Reshaping a minibinder for a DUF1566 protein

The target is a DUF1566 domain-containing protein.

Target sequence: MTTIPDSIHPSELPEIGQPLADGTFFARHWLNGKEYAYIDLGNSAEFTGEWGEYGQDVGGAVSYRDGASNTVAMAEAGSPIAKQALEIGAGVFIPSALELALLFSAKQAGELPGFSDRWYWSSSQYSANRAFGTGFHDGNTNDLSKTCVLRVRPVRKILILQ

Starting binder: DDDDDADADDDDDDDGISAMMKMLREFIEAYLDGPERKEFMEALPNVSNYFQLNQLWLKFLSYLRRR

Predicted starting complex, target first:
Amino acid sequence: MTTIPDSIHPSELPEIGQPLADGTFFARHWLNGKEYAYIDLGNSAEFTGEWGEYGQDVGGAVSYRDGASNTVAMAEAGSPIAKQALEIGAGVFIPSALELALLFSAKQAGELPGFSDRWYWSSSQYSANRAFGTGFHDGNTNDLSKTCVLRVRPVRKILILQ
Amino acid sequence: DDDDDADADDDDDDDGISAMMKMLREFIEAYLDGPERKEFMEALPNVSNYFQLNQLWLKFLSYLRRR
């Protein structure tokens, strides 16, 4: 059973594309003044679903960058994909628009396997009716109706200590 | 038989270019400074189609991943 650490020293990080915790390390990225190691949970953790209710504004899911915070807000508002992501494990979330783009970039670089050439949800809301998704064929990002059934590739992040 | 874009057909937006441009501008302002910020901010007005926008977007992500 893999234990998920609360934080990791930079010297313990593997190369991008190698195992870390319960997935594959795909990015080092700064968010809100802290640096995180991002982990792709892989194809086996993928699922599909709707972002949420058409017309329901989820005021806490407006960050284009912070998917963990967005996912909590989505689940509290009744989002089916957010509830499912949180049930996978503590610290699991739906990537924000930016975090999803980093995931796509790692896929294009040959660092991550197991993606479909289909649309994937981010946790970033555009409006009461629409949220951002990314087409994994070409990386195009667009707002889509929250009731679209798209794929979800859940991730986690681990704080990198100085 | 490819249907990878069928579910993304939302016609109330400005073709998706406007939404992606808005996000890219926010990210440029949040993560870049100096010459790199200037480079991307000067490139944005020259984008006139999805292909050009996607190329600029991927270039931005490549830079961001290597910082």

The structures and outcomes that follow are computed predictions, unverified by measurement.

What happens when the binder has alanine in place of Asp3, leucine in place of Met23 and valine in place of Leu64? It comes out behind the start in the prediction. Met23 originally rests against the target's Tyr64 and Phe132, and Leu64 against its His29. The variant has no reliable binding position, leaving the cause unclear.

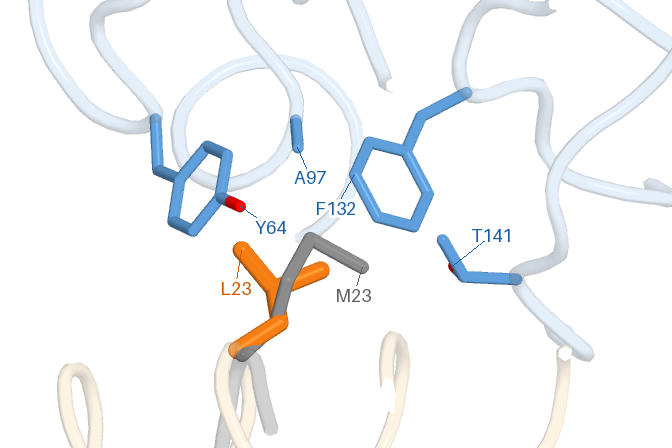
Leucine (orange) in place of Met23 (gray), near target Tyr64, Ala97, Phe132 and Thr141 (blue). Each close-up shows one of several predicted models, with close polar atoms joined by dashes; the text goes by what most predictions agree on, which may be fewer bonds.

How does leucine in place of Phe27 fare? Predicted affinity is higher, and this variant becomes the incumbent, the design to beat. Both side chains touch the target's Tyr64, Arg65 and Leu98, so the smaller, nonaromatic one may simply fit better. Nearby, binder Lys22 gains a hydrogen bond to target Tyr64, while binder Glu26 loses its salt bridge to target Arg65.

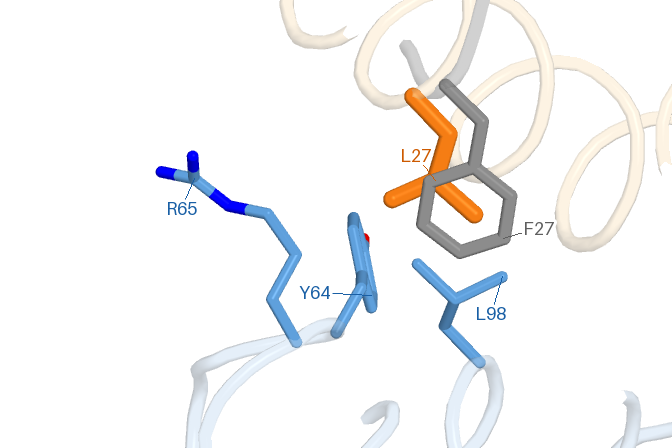
Leucine in place of Phe27, with target Tyr64, Arg65 and Leu98.

What about asparagine in place of Asp5, proline in place of Lys22 and glycine in place of Ala30? The modelled interaction gets stronger, and all three are carried forward. Position 5 has no lasting contact either way, Pro22 gives up the hydrogen bond to target Tyr64, and Gly30 only grazes target Arg65. Binder Glu26 regains its salt bridge, which may offset those losses, but no single replacement can be credited.

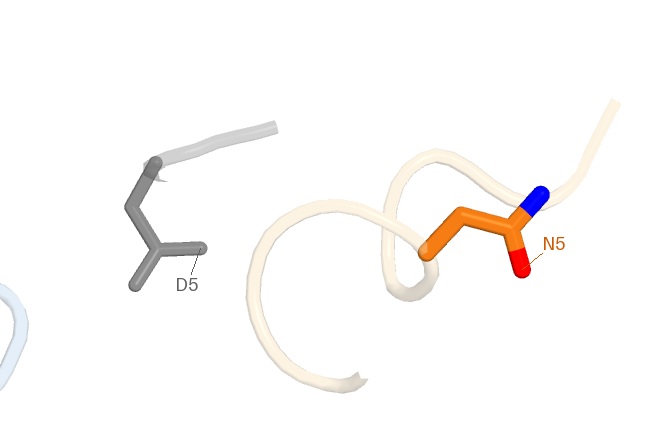
Asparagine in place of Asp5, with the old binder overlaid on the new pose and no target residue close enough to draw.

What comes of asparagine in place of Met23, glutamate in place of Arg66 and alanine in place of Arg67? Predicted affinity is much lower. Asn23 still touches target Tyr64, but the binder shifts and its Glu26 leaves that ring. Positions 66 and 67 make no lasting contacts before or after. A polar group in a greasy site is a plausible cause, though the altered charge could also matter.

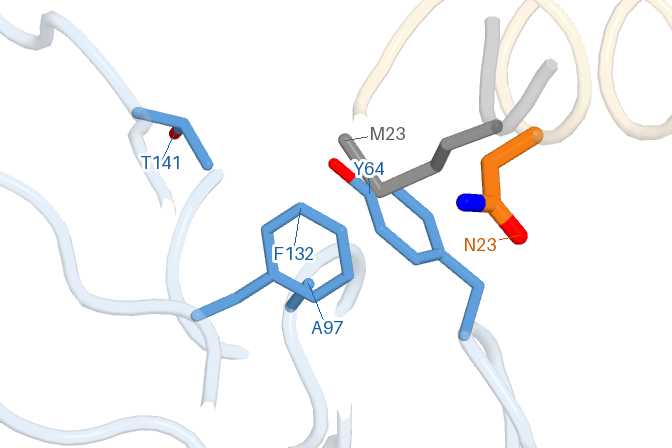
Asparagine in place of Met23, with target Tyr64, Ala97, Phe132 and Thr141.

And tryptophan in place of both Met23 and Glu26? This is expected to hurt badly, and no dependable complex emerges. Both original residues lie against target Tyr64, where bulky rings may not fit, and tryptophan cannot reproduce the glutamate's salt bridge to target Arg65.

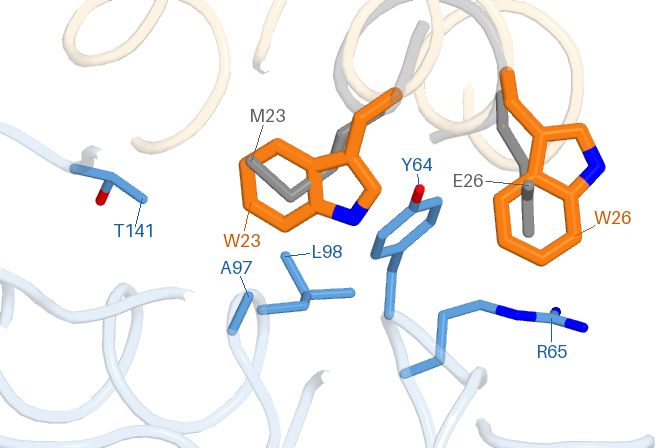
Tryptophans in place of Met23 and Glu26, near target Tyr64, Arg65, Ala97 and Leu98.

What do tyrosine in place of Met23 and phenylalanine in place of Tyr31 do? The variant falls far behind in the prediction, with its placement uncertain. Tyr31 hydrogen bonds to the target's His29 and the backbone of its Trp30, and phenylalanine lacks the hydroxyl for that job. A rigid ring at position 23 could be equally responsible.

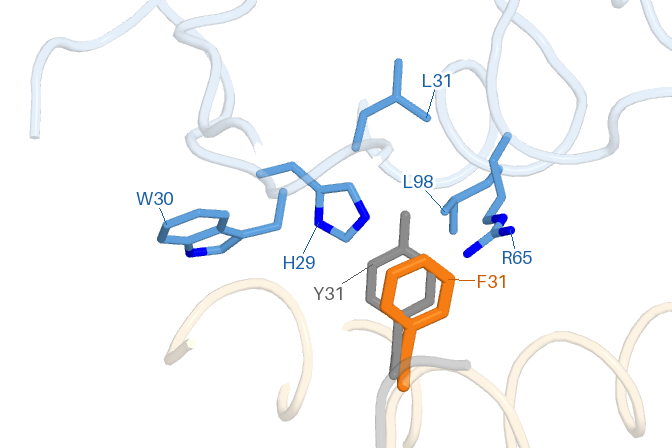
Phenylalanine in place of Tyr31, near target His29, Trp30, Arg65 and Leu98.

How about arginine in place of Glu26 with tryptophan in place of Leu61? The modelled interaction gets far weaker, with no convincing binding position. Arginine would bring positive charge toward target Arg65. Leu61, on the binder's last helix, sits against target Ala101, where tryptophan may be too large.

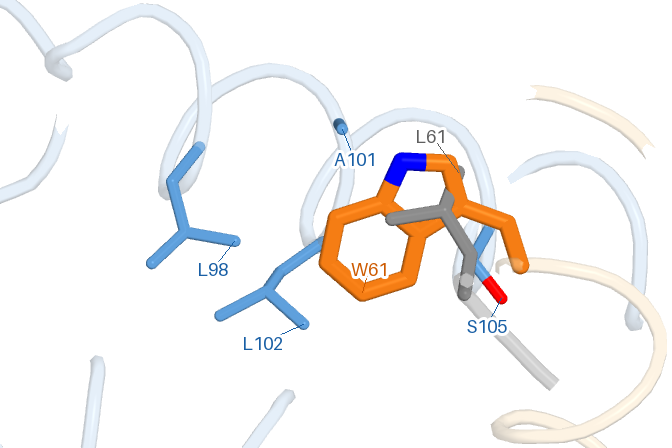
Tryptophan in place of Leu61, near target Leu98, Ala101, Leu102 and Ser105.

What does alanine in place of Asp3 do alone? Predicted affinity is about the same, and the incumbent stays. The aspartate, near the binder's N terminus, has no regular partner. Alanine reaches target Trp119, apparently to little effect.

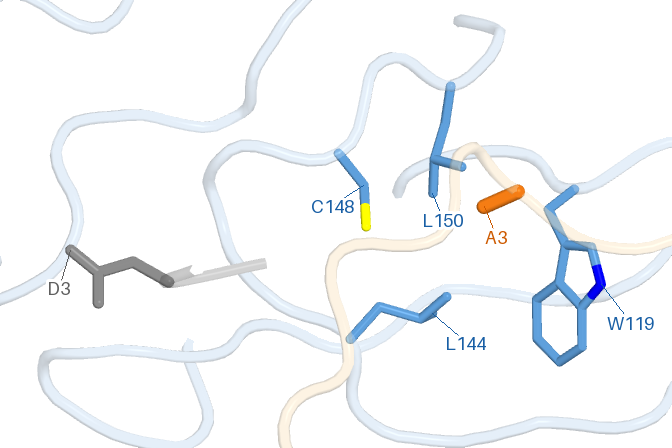
Alanine in place of Asp3, with the old binder overlaid on the new pose, near target Trp119, Leu144, Cys148 and Leu150.

What follows from asparagine in place of Met20 and glutamine in place of Tyr50? The pair comes out ahead in the prediction and joins the incumbent. Where methionine only leans on target Thr141, Asn20 hydrogen bonds to its backbone, while Gln50 keeps the tyrosine's contact with target Asn140. Binder Asn54 gains a hydrogen bond to the backbone of target Asp138, and binder Met23 and Leu61 reach target Ala97 and Leu102, respectively. Amides seem to suit this polar stretch, though their separate contributions are unknown.

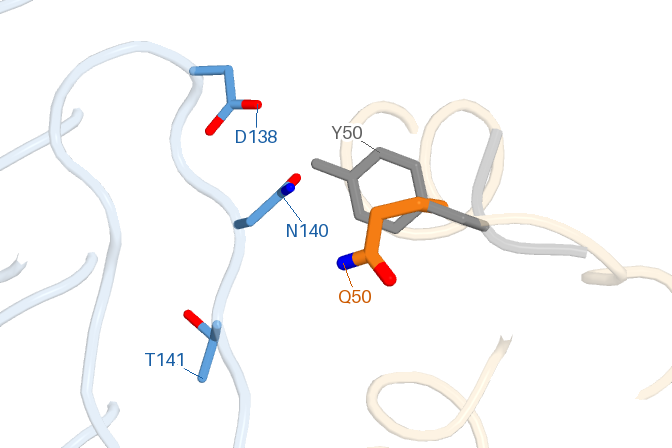
Glutamine in place of Tyr50, with target Asp138, Asn140 and Thr141.

What is the effect of leucine in place of Met23 by itself? Predicted affinity drops sharply. Leucine keeps the target's Tyr64 and Phe132 but misses its Ala97, and binder Leu61 loses target Leu102. Binder Asp14 also approaches the like-charged target Asp143. Being hydrophobic appears insufficient here: the site probably favors methionine's slender, flexible reach.

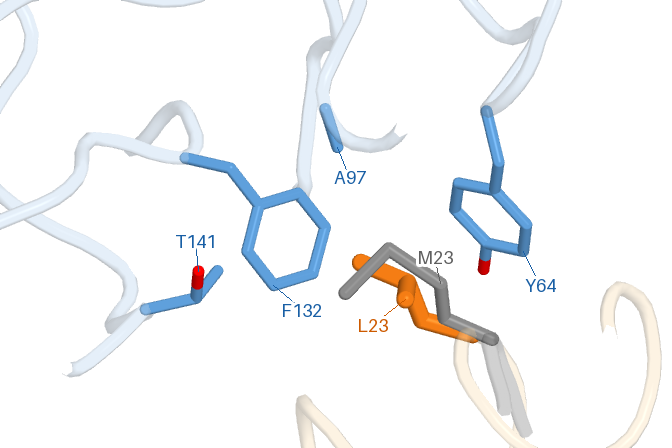
Leucine in place of Met23, with target Tyr64, Ala97, Phe132 and Thr141.

How does alanine in place of Asp3 fare on the current incumbent? The modelled interaction is essentially unchanged, and the replacement is not kept. Where aspartate has no partner, alanine now brushes the target's Trp119, Val149 and Leu150. Such glancing contacts seem to add little.

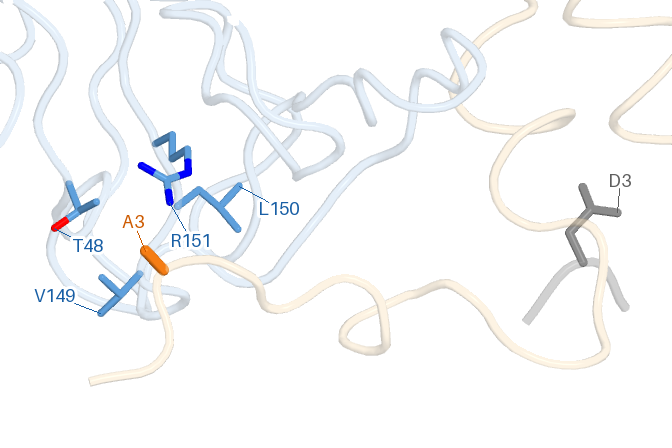
Alanine in place of Asp3, with the old binder overlaid on the new pose, near target Thr48, Val149, Leu150 and Arg151.

What if alanine in place of Asp3 comes with valine in place of Asp10 and leucine in place of Met23? The prediction puts this variant well behind. Previously unengaged, position 3 now meets the target's Leu150 and Arg151, and position 10 its Trp119 and Asn142. But Leu23 again misses target Ala97, and binder Tyr31 loses its packing against target Trp30. The leucine's result alone suggests it could account for the drop.

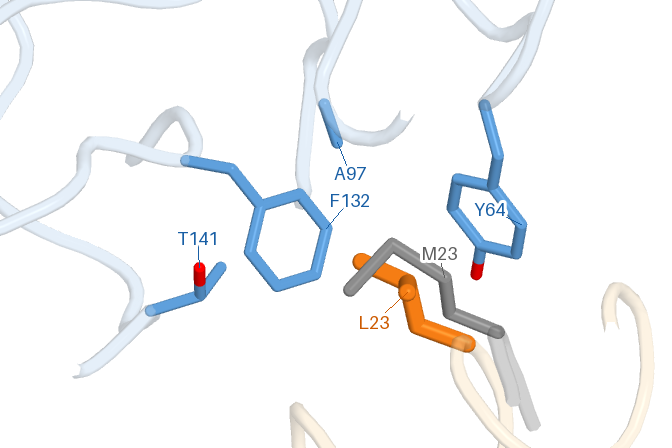
Leucine in place of Met23, alongside target Tyr64, Ala97, Phe132 and Thr141.

What happens with only arginine in place of Glu26? It is expected to hurt greatly. Glutamate lies against target Tyr64 and holds target Arg65 through a salt bridge and a backbone hydrogen bond. Arginine retains none of this, consistent with repulsion between like charges.

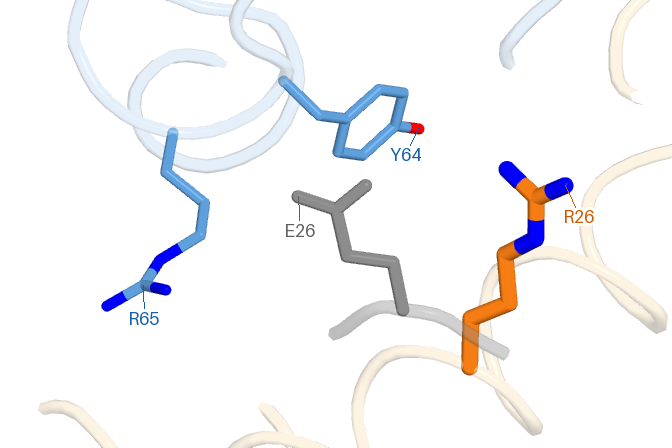
Arginine in place of Glu26, with target Tyr64 and Arg65.

And isoleucine in place of Glu26 with glutamine in place of Leu27? The modelled interaction weakens greatly. Ile26 cannot form the salt bridge and hardly meets target Arg65. Gln27 hydrogen bonds to that arginine and stays against target Leu98, but the binder shifts, its Ala19 leaving the target's Tyr126 and Asp143. The new bond apparently cannot make up for the losses.

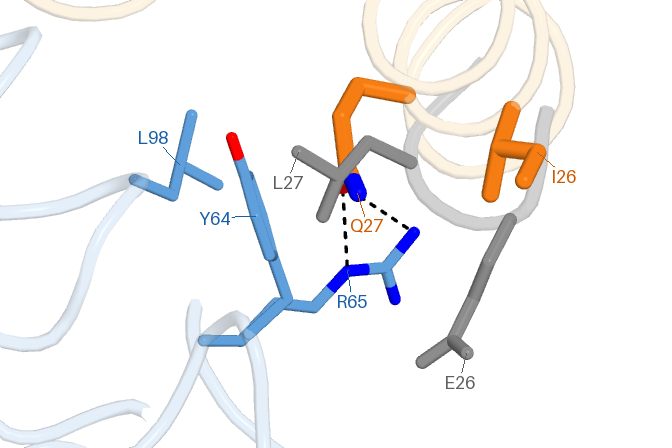
Isoleucine in place of Glu26 and glutamine in place of Leu27, with target Tyr64, Arg65 and Leu98.

What about proline in place of Leu58 and glutamine in place of Phe60? Predicted affinity is far lower, and the binder cannot be placed reliably. In the incumbent, Leu58 rests on target Phe104 and Phe60 skims target Leu98. Proline may break the last helix, and glutamine may weaken the binder's own hydrophobic packing.

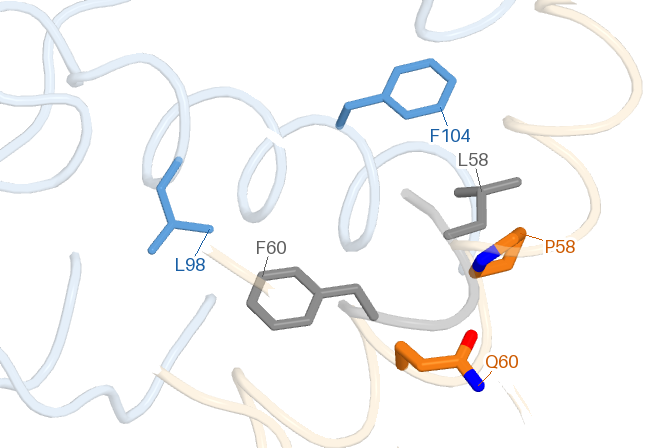
Proline in place of Leu58 and glutamine in place of Phe60, near target Leu98 and Phe104.

How do alanine in place of Asp3, valine in place of Asp10 and leucine in place of Ala19 fare together? They come out far behind in the prediction. Positions 3 and 10 remain unengaged. Ala19 nestles against the target's Tyr126, Phe132 and Asp143, whereas leucine loses Phe132 and only grazes the others. The larger side chain may not seat properly, although Val10 cannot be ruled out.

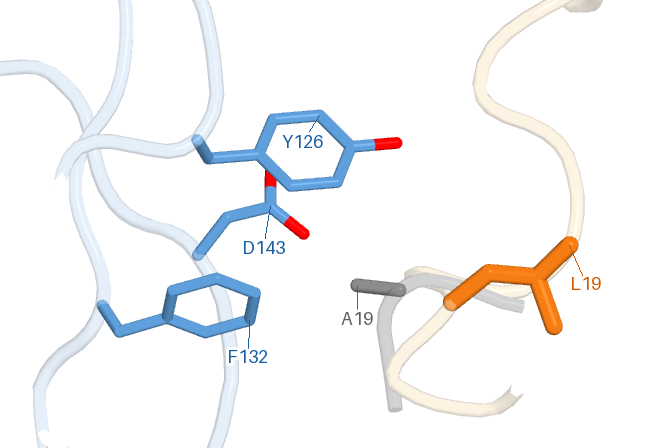
Leucine in place of Ala19, with target Tyr126, Phe132 and Asp143.

What results from phenylalanine in place of Ala19, tyrosine in place of Asn20 and glutamate in place of Tyr31? The modelled interaction is much weaker. Phe19 keeps alanine's neighbors and adds target Asn142, but Tyr20 forfeits the hydrogen bond to target Thr141. Glu31 retains a hydrogen bond to target His29 and forms a salt bridge with target Arg65, yet loses target Trp30 entirely. The lost bonds may matter, but the three effects cannot be separated.

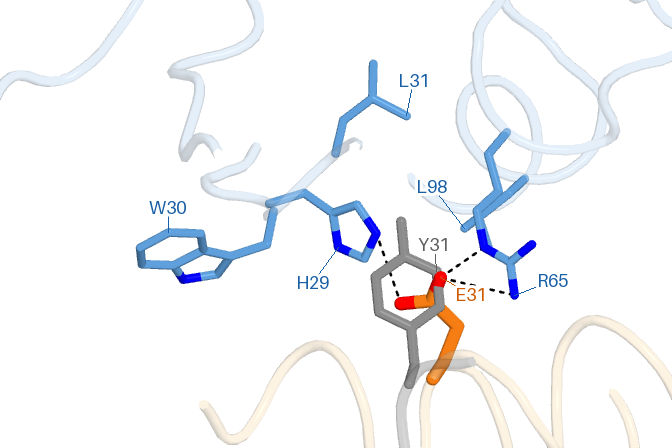
Glutamate in place of Tyr31, with target His29, Trp30, Arg65 and Leu98.

The best design overall carries Asn5, Asn20, Pro22, Leu27, Gly30 and Gln50. Its predicted affinity is far higher than the starting binder's, and its interface is modelled with confidence.

Final binder: DDDDNADADDDDDDDGISANMPMLRELIEGYLDGPERKEFMEALPNVSNQFQLNQLWLKFLSYLRRR

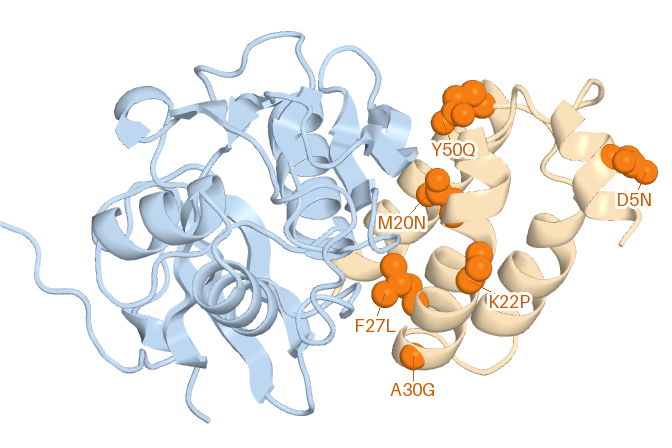
The final complex, with the target pale blue, the binder pale orange and side chains that differ from the start as orange spheres.

The predictions favor a binder that meets this target with two helices. On the first of these, the clearest preferences are flexible methionine at 23, among the target's Tyr64, Ala97 and Phe132, and acidic glutamate at 26 and compact leucine at 27, both against target Arg65. Combined replacements suggest, less firmly, a small residue at 19, tyrosine at 31 for the target's His29 and Trp30, and amides at 20 and 50 along its Asn140 and Thr141.

On the other helix, the favored design keeps Asn54 bonded to the target's Asp138 and Asn140, and hydrophobic Trp57, Leu58 and Leu61 against its Ala101, Leu102 and Phe104. Binder Arg65 pairs with target Glu111. None of these is tested alone.

The predictions argue against leucine at 23 and positive charge at 26 and, more tentatively, against bulky or polar residues at 23, extra bulk at 19 or 61, and proline at 58. Added contacts near the binder's N terminus bring no evident gain.